Designing an antibody against ribose 5-phosphate isomerase B

A protein surface rich in charged and polar side chains is already well served by water, so a binder must repay the hydrogen bonds it displaces while finding nonpolar atoms to bury. Such a site lies on ribose 5-phosphate isomerase B from Clostridia, approached here with an antibody Fv. All structures and effects on binding are a model's plausible estimates, not measurements.

Target: MKIGFGNDHAARGEIRAELMEHLKSRGHEVVDFGYAGEGAADYPVYARKVAHAVLSGEVECGILVCGTGIGMSIAANKVHGIRCAVCPDAYSAEKAREHNNANMIAIGARVVGPESLKVIMDSYLGATYNPKYDHRIAQIAEIEQAGE

Starting antibody: VH: EVQLVESGAEVKKPGASVKVSCKASGYTFTNHLIHWVRQAPGQRLEWMGWISADEGVTKYSQKFQDRVTITRDTSASTAYMELSSLRSEDTAIYYCARIKPVYGGFPSPNEDYQNDYWGQGTLVTVSS VL: QSALTQPASVSGSPGQSITISCTGTSSDIGGYYSVSWFQQHPGKAPKLMLYDASKRPSGVSSRFSGSKSGNTASLTISGLQAEDEADYYCSSSYLGVNQVFGGGTKLTVL

Here is the predicted structure of the unmutated complex.
């Protein structure tokens, strides 16, 4: 798959490199949207970049990595058409795709270790959405269209 | 092979109701929405609504919401559309369809989700 | 929602290319909603020709192509053939939900 990867300062350096190499080793193409710097990062900037890449078709899905996953998920979900799930474990990651058709996930580098992060990503990417839930996805879209 | 087979043509008087059936085969009926679309002679396609075959949840177009009822019977793999208070303007071909879903990201899970499948259409004639 | 705007008719000769336009708003075609194109011969159900503005389902000829720019989507038929004579409809939807159809375009092959 072609995957958009985004992070904040909590996942900089070795952790972001290790996660991206894992995805490549599983046969995925990774597009790196950053943050690759050394200081604090404006995490909504990177969540937004990945979100737009998903919607434009530049990438097939997005993975965001920050301290908890929460902030980047909140920011990504402000972009219409994005369904970004915070995934603290592999079961949540699987269901995020299977039941909720998440086109992005966010994971926390301060919540779990690198090996668990890899399992979470693999579980999300290996899952298949079940279209029986389309009416729920339609209801989410109605909320967006209403501008609430 | 995915198939949607609709009930036969109907002739109705103004003020009556009509109920068209749509029997699905060749796929897991509960995994997809069933849409209803009509087409009056020489007119464009008009979307009427859909039903979630699994939960029975419906969504109706604003134009038809006061007169249309969409239902299903999961044991028969069949969807139904009932239109009440018929008028001559309701003379049309009524289609059921399993419309290809599009999700923004992620490729379709298999070839079965790569296309639309439409019933043959049911002509409903409303005449006095 | 209002219909998407299509020309009422277009015509072409065998072997030519023709283009059918479909114009909407920033809230449908101009957004991240799916644009689909349907072919309908007299007395038959619509057939999906393109989805996501430019993608062909299995079994559709490569003579059919599509694009989207701003609030306008386009269907192009190259190498026009007699069997291409039909009505063509665009639609805009999210997940195939709340379909909004264009008024249709009658294609005549001369």
């Amino acid at each position: 798959m072609k995957i958009g990867f985004g992070n904040d300062h909590a996942a900089r350096g070795e952790i972001r490199a290790e996660l991206m190499e894992h995805l490549k080793s599983r046969g995925h193409e990774v597009v790196d949207f950053g943050y690759a710097g050394e200081g604090a990062a404006d995490y909504p900037v990177y969540a937004r970049k990945v979100a737009h890449a998903v919607l434009s078709g530049e990438v097939e899905c997005g993975i965001l990595v920050c301290g908890t996953g929460i902030g980047m998920s909140i920011a990504a979900n402000k972009v219409h058409g994005i369904r970004c799930a915070v995934c603290p474990d592999a079961y949540s990651a699987e269901k995020a795709r299977e039941h909720n058709n998440a086109n992005m996930i966010a994971i926390g580098a301060r919540v779990v270790g690198p090996e668990s992060l890899k399992v979470i990503m693999d579980s999300y990417l290996g899952a298949t959405y079940n279209p029986k839930y389309d009416h729920r996805i339609a209801q989410i879209a109605e909320i967006e269209q209403a501008g609430e | 092979e995915v198939q949607l087979v609709e009930s036969g043509a109907e002739v109705k008087k103004p003020g009556a109701s009509v109920k068209v059936s749509c029997k699905a085969s060749g796929y897991t009926f509960t995994n997809h929405l069933i849409h209803w679309v009509r087409q009056a002679p020489g007119q464009r396609l008009e979307w009427m609504g859909w039903i979630s075959a699994d939960e029975g949840v419906t969504k109706y177009s604003q134009k038809f919401q006061d007169r249309v009822t969409i239902t299903r019977d999961t044991s028969a793999s069949t969807a139904y559309m009932e239109l009440s208070s018929l008028r001559s303007e309701d003379t049309a071909i009524y289609y059921c369809a399993r419309i290809k879903p599009v999700y923004g990201g992620f490729p379709s899970p298999n070839e079965d989700y790569q296309n639309d499948y439409w019933g043959q259409g049911t002509l409903v004639t409303v005449s006095s | 929602q209002s219909a998407l705007t299509q020309p009422a008719s277009v015509s072409g000769s065998p072997g030519q290319s023709i283009t059918i336009s479909c114009t909407g708003t920033s809230s449908d075609i101009g957004g991240y909603y799916s644009v689909s194109w349907f072919q309908q011969h007299p007395g038959k159900a619509p057939k999906l020709m393109l989805y996501d503005a430019s993608k062909r389902p299995s079994g559709v000829s490569s003579r059919f192509s599509g694009s989207k720019s701003g609030n306008t989507a386009s269907l192009t038929i190259s190498g026009l053939q007699a069997e291409d004579e039909a009505d063509y409809y665009c639609s805009s939807s999210y997940l195939g939900v709340n379909q909004v159809f264009g008024g249709g375009t009658k294609l005549t092959v001369l």

Numbering runs sequentially along each chain. Each mutant is compared with the template, the best design so far.

The first mutant changes heavy-chain asparagine 31 to methionine, serine 52 to histidine and phenylalanine 106 to glutamate. Asn31 shares a backbone hydrogen bond with target Lys132, Ser52 bonds to target His135, and Phe106, in CDR-H3, lies against target Met1, Cys61, Arg97 and Tyr124. Predicted binding is far weaker, and no reliable complex emerges. Burying a carboxylate near target Glu60 may be costly, but the replacements cannot be judged separately.

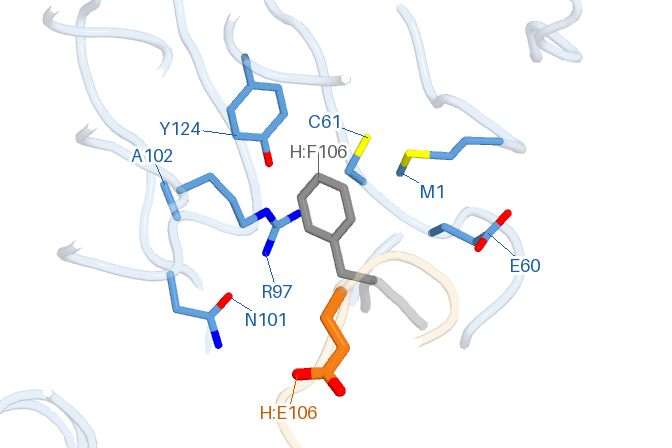
Heavy-chain phenylalanine 106 (gray) to glutamate (orange), with target residues including Glu60, Arg97 and Tyr124 in blue. Here and below, any dashes link polar atoms that lie close in one sampled model; only those that persist from model to model count as bonds in the text.

Light-chain glycine 96 to leucine alters a CDR-L3 residue with no persistent target contact. The mutant comes out ahead in the prediction and becomes the template. Leu96 rests on target Asp134 and Ile137, probably burying helical surface that glycine cannot reach, although light-chain Leu95 gives up its own contact with Ile137.

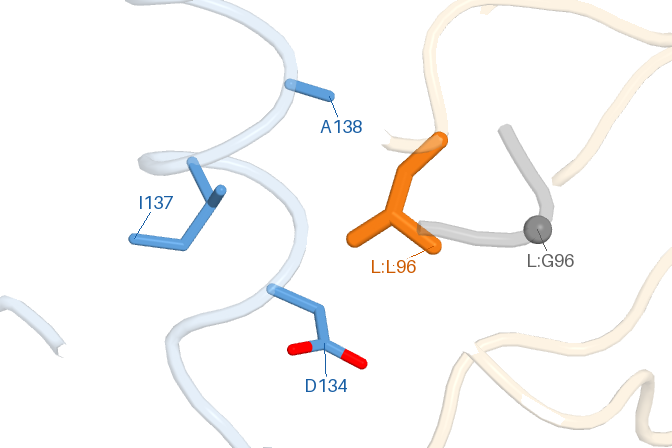
Light-chain glycine 96 to leucine, with target Asp134, Ile137 and Ala138.

Next, heavy-chain histidine 32 goes to phenylalanine, proline 101 to alanine and phenylalanine 106 to methionine. His32 and Pro101 graze target Pro131 and Asp134, respectively, while Phe106 now touches target Met1, Glu60 and Arg97. The combination is predicted to be beneficial, and all three replacements enter the template. Phe32 settles on Pro131, Ala101 remains marginal, and Met106 meets target Cys61 and Arg97 while keeping a backbone bond to Glu60. Aromatic rings pair well with proline, but the credit cannot be divided.

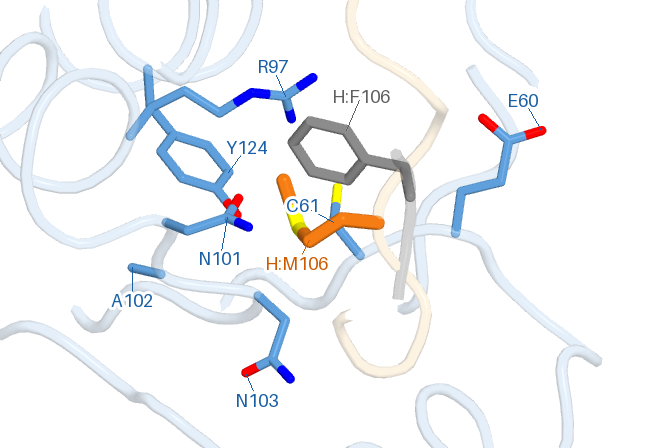
Heavy-chain phenylalanine 106 to methionine, with target Glu60, Cys61, Arg97 and Tyr124.

Heavy-chain tyrosine 113 to aspartate removes another ring lying against target Pro131. This replacement is predicted to be neutral, and the template stands. Asp113 makes no lasting contact, which suggests that the tyrosine adds little here.

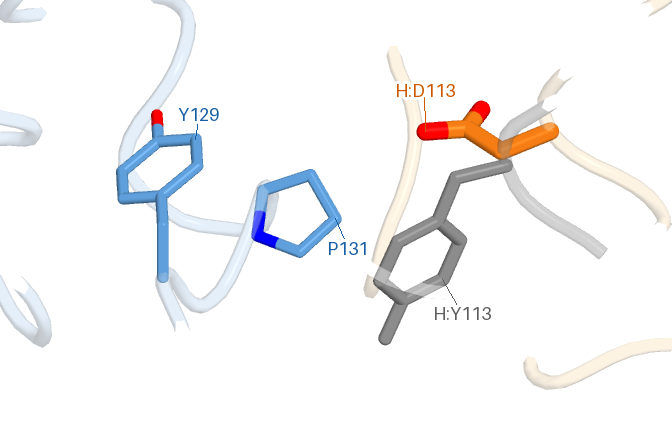
Heavy-chain tyrosine 113 to aspartate, with target Tyr129 and Pro131.

Heavy-chain tyrosine 103 to methionine concerns a CDR-H3 ring that sits against target Asn101, Tyr129 and Asp134 and hydrogen-bonds to the aspartate. The mutant ranks far worse. Met103 keeps a backbone bond to target Arg83 but packs against Ile137 instead, and heavy-chain Gly104 loses its bond to target Asn103. This polar niche apparently needs the combination of a flat ring and a hydroxyl.

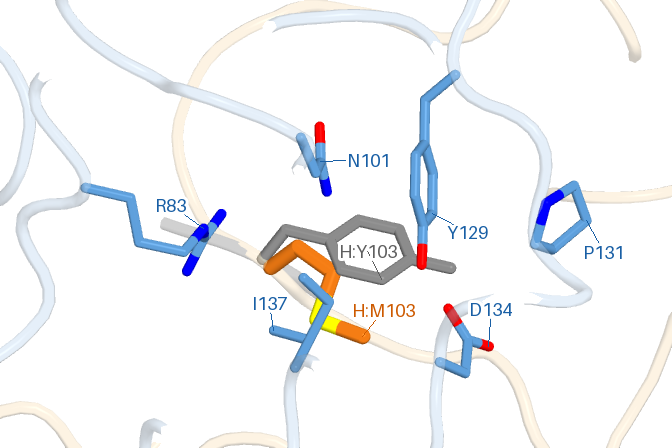
Heavy-chain tyrosine 103 to methionine, with target Arg83, Asn101, Tyr129, Asp134 and Ile137.

Heavy-chain glycine 105 to asparagine adds a side chain where the loop only brushes target Val54 and Glu60. Predicted binding is weaker. Asn105 reaches target Gly57, but heavy-chain residues 103, 104 and 106 lose their backbone bonds to the target. Glycine may permit a loop shape that larger residues strain.

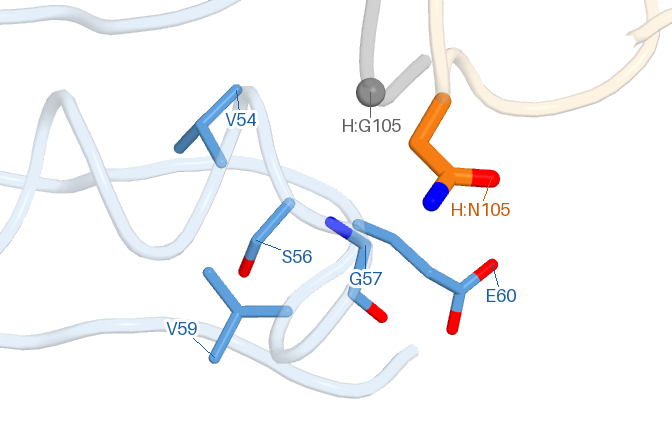
Heavy-chain glycine 105 to asparagine, with target Val54, Gly57 and Glu60.

In the same loop, heavy-chain tyrosine 103 goes to arginine, glycine 105 to leucine and proline 107 to arginine. Tyr103 occupies its niche by target Asp134, Gly105 skirts Val54, and Pro107 leans on Glu60. Together they are predicted to destabilize the complex greatly. Arg103 bonds to the backbone of target Leu55 instead of pairing with Asp134, the other new residues make only glancing contacts, and the neighbors' backbone bonds to Asn103 and Glu60 disappear. Opposite charge seems a poor substitute for fit.

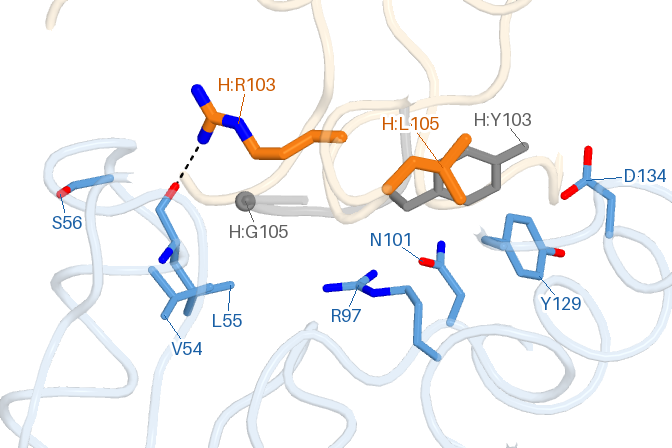
Heavy-chain tyrosine 103 to arginine and glycine 105 to leucine, with target Leu55, Arg97, Tyr129 and Asp134.

Heavy-chain leucine 33 to histidine and tryptophan 50 to valine involve CDR-H1 and CDR-H2. Leu33 covers target Asp134, and Trp50 covers target His135 and Ala138. The pair falls far behind in the prediction. His33 gains a hydrogen bond to His135, but heavy-chain Ser52 loses one, and Val50 falls short of the target. Losing the broad indole surface is a plausible cause, though it is not tested alone.

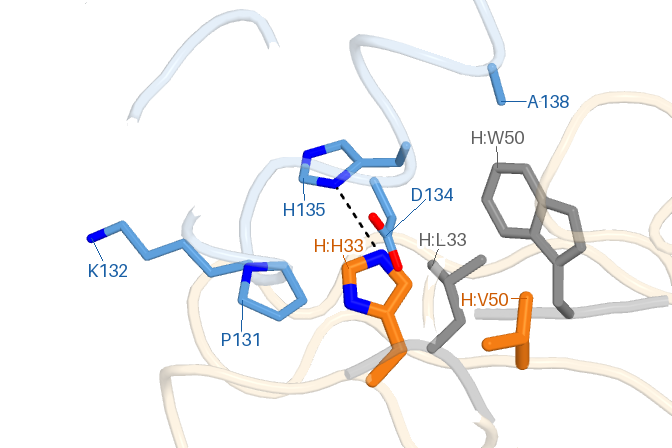
Heavy-chain leucine 33 to histidine and tryptophan 50 to valine, with target Lys132, Asp134, His135 and Ala138.

Another mutant takes heavy-chain tryptophan 50 to alanine, glycine 104 to aspartate and methionine 106 to alanine. These residues meet target His135 and Ala138, Asn103, and Cys61 and Arg97, respectively. The set is predicted to be strongly deleterious. With no dependable structure to inspect, one can only suspect lost packing and the cost of taking an aspartate out of water.

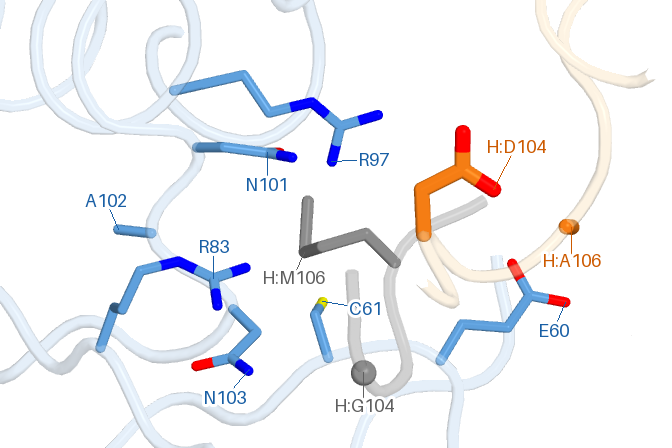
Heavy-chain methionine 106 to alanine and glycine 104 to aspartate, overlaid on the template's pose, with target Glu60, Arg83, Arg97 and Asn103.

Heavy-chain proline 109 to leucine is combined with light-chain tyrosine 33 to leucine and valine 97 to tyrosine. Pro109 touches target Thr128, Tyr33 bonds to Gln145, and Val97 lies along the helix from Ala138 to Gln145. Predicted binding is essentially unchanged, so the template is retained. Leu109 scarcely reaches Thr128, Leu33 loses contact, and Tyr97 covers target Ala141, Glu142 and Gln145. Either these positions are tolerant or their effects cancel.

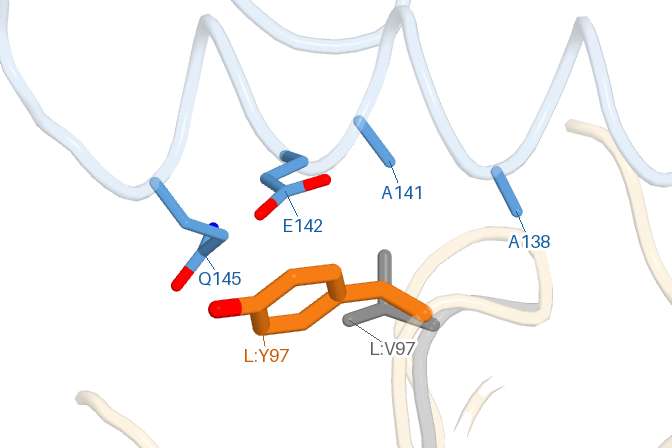
Light-chain valine 97 to tyrosine, with target Ala138, Ala141, Glu142 and Gln145.

Heavy-chain methionine 106 to arginine and light-chain leucine 95 to lysine put positive charges where nonpolar groups touch target Cys61 and Arg97, and Ala141, respectively. The mutant ranks worse. Arg106 bonds to the target backbone at Tyr124, Leu125 and Ala127, and Lys95 touches Gly81 and Ala141. However, Arg106 lies close to the like-charged Arg97, and heavy-chain Gly104 and light-chain Tyr94 lose hydrogen bonds. These costs may outweigh the gains.

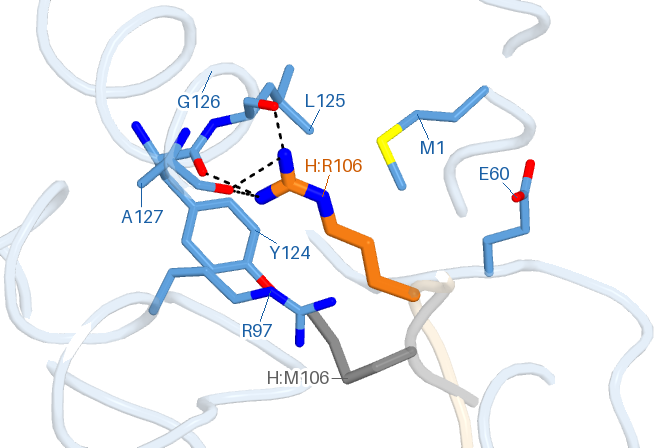
Heavy-chain methionine 106 to arginine, with target Arg97, Tyr124, Leu125 and Ala127.

Heavy-chain glycine 104 to phenylalanine is paired with light-chain glutamine 99 to histidine. Gly104 bonds through its backbone to target Asn103, whereas Gln99 has no regular contact. The pair is predicted to stabilize the complex, and both replacements join the template. Phe104 preserves the bond and lays its ring on target Leu55 and Gly81, a likely source of the gain. His99 stays off the target but could act indirectly, since neighboring light-chain Asn98 now bonds to target Gln145.

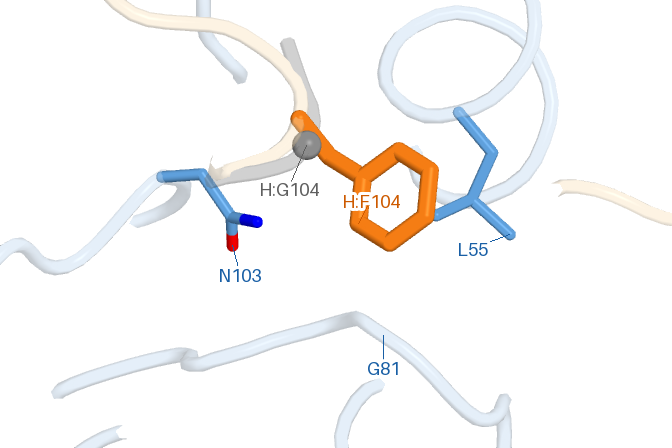
Heavy-chain glycine 104 to phenylalanine, with target Leu55, Gly81 and Asn103.

Heavy-chain glycine 105 to tyrosine places a ring at the adjacent position, which lightly touches target Val54 and Glu60. This mutant comes out behind in the prediction. Tyr105 packs against target Arg97 and Asn103 with no evident loss elsewhere, so the contacts do not explain the result. A need for glycine's backbone freedom would fit every replacement tried here.

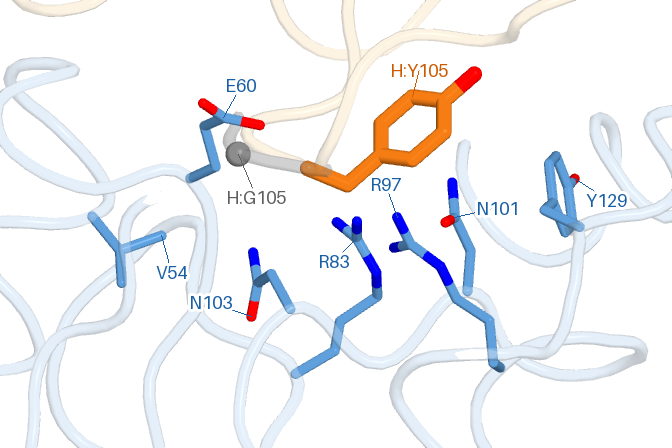
Heavy-chain glycine 105 to tyrosine, with target Val54, Glu60, Arg97 and Asn103.

Light-chain tyrosine 94 to threonine and valine 97 to histidine alter CDR-L3. Tyr94 lies on target Ala141 and Gln145 and bonds to Glu144 and the Gly81 backbone, while Val97 touches Ala138. Predicted binding is much weaker. Thr94 loses touch with the target, His97 meets Asp134, and heavy-chain Trp50 and Lys59 also lose contacts. Because position 97 accepted tyrosine in an earlier combination, the loss of Tyr94 is the likelier cause, though histidine may contribute.

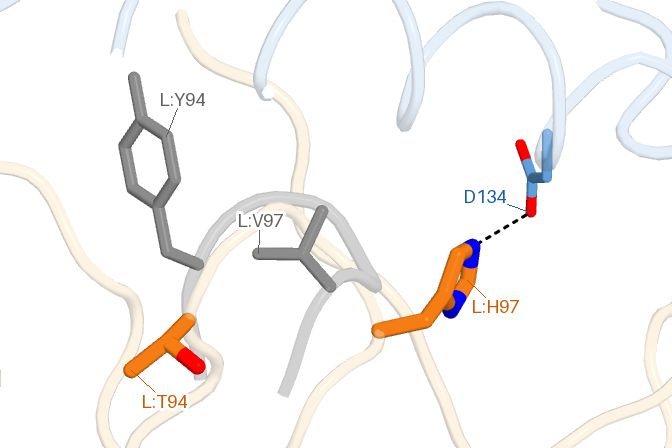
Light-chain valine 97 to histidine and tyrosine 94 to threonine, with the template overlaid on the mutant's pose and target Asp134 shown.

The best design carries heavy-chain Phe32, Ala101, Phe104 and Met106 with light-chain Leu96 and His99. It ranks far better than the starting antibody, and its interface is predicted with confidence.

Final antibody: VH: EVQLVESGAEVKKPGASVKVSCKASGYTFTNFLIHWVRQAPGQRLEWMGWISADEGVTKYSQKFQDRVTITRDTSASTAYMELSSLRSEDTAIYYCARIKAVYFGMPSPNEDYQNDYWGQGTLVTVSS VL: QSALTQPASVSGSPGQSITISCTGTSSDIGGYYSVSWFQQHPGKAPKLMLYDASKRPSGVSSRFSGSKSGNTASLTISGLQAEDEADYYCSSSYLLVNHVFGGGTKLTVL

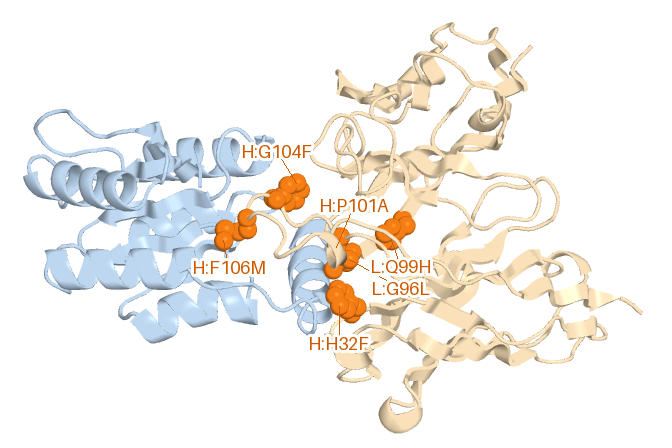
The final complex, with the target pale blue, the antibody pale orange and the changed side chains as orange spheres.

For this target, the predictions favor tyrosine at heavy-chain 103, against target Tyr129 and Asp134, and leucine at light-chain 96, beside Asp134. Combined replacements also support tyrosine at light-chain 94 near target Glu144, tryptophan at heavy-chain 50 over His135, and phenylalanine at heavy-chain 32 and 104 over Pro131 and Leu55. Heavy-chain Asp54, Glu55 and Lys59 form modelled salt bridges with target Lys132, Arg136 and Glu142, though their importance is untested. The predictions further favor glycine at heavy-chain 105 and a sizable uncharged residue at 106. They weigh against shrinking the aromatic anchors, adding charge at heavy-chain 103 to 106, and gaining contacts at the expense of that loop's backbone hydrogen bonds.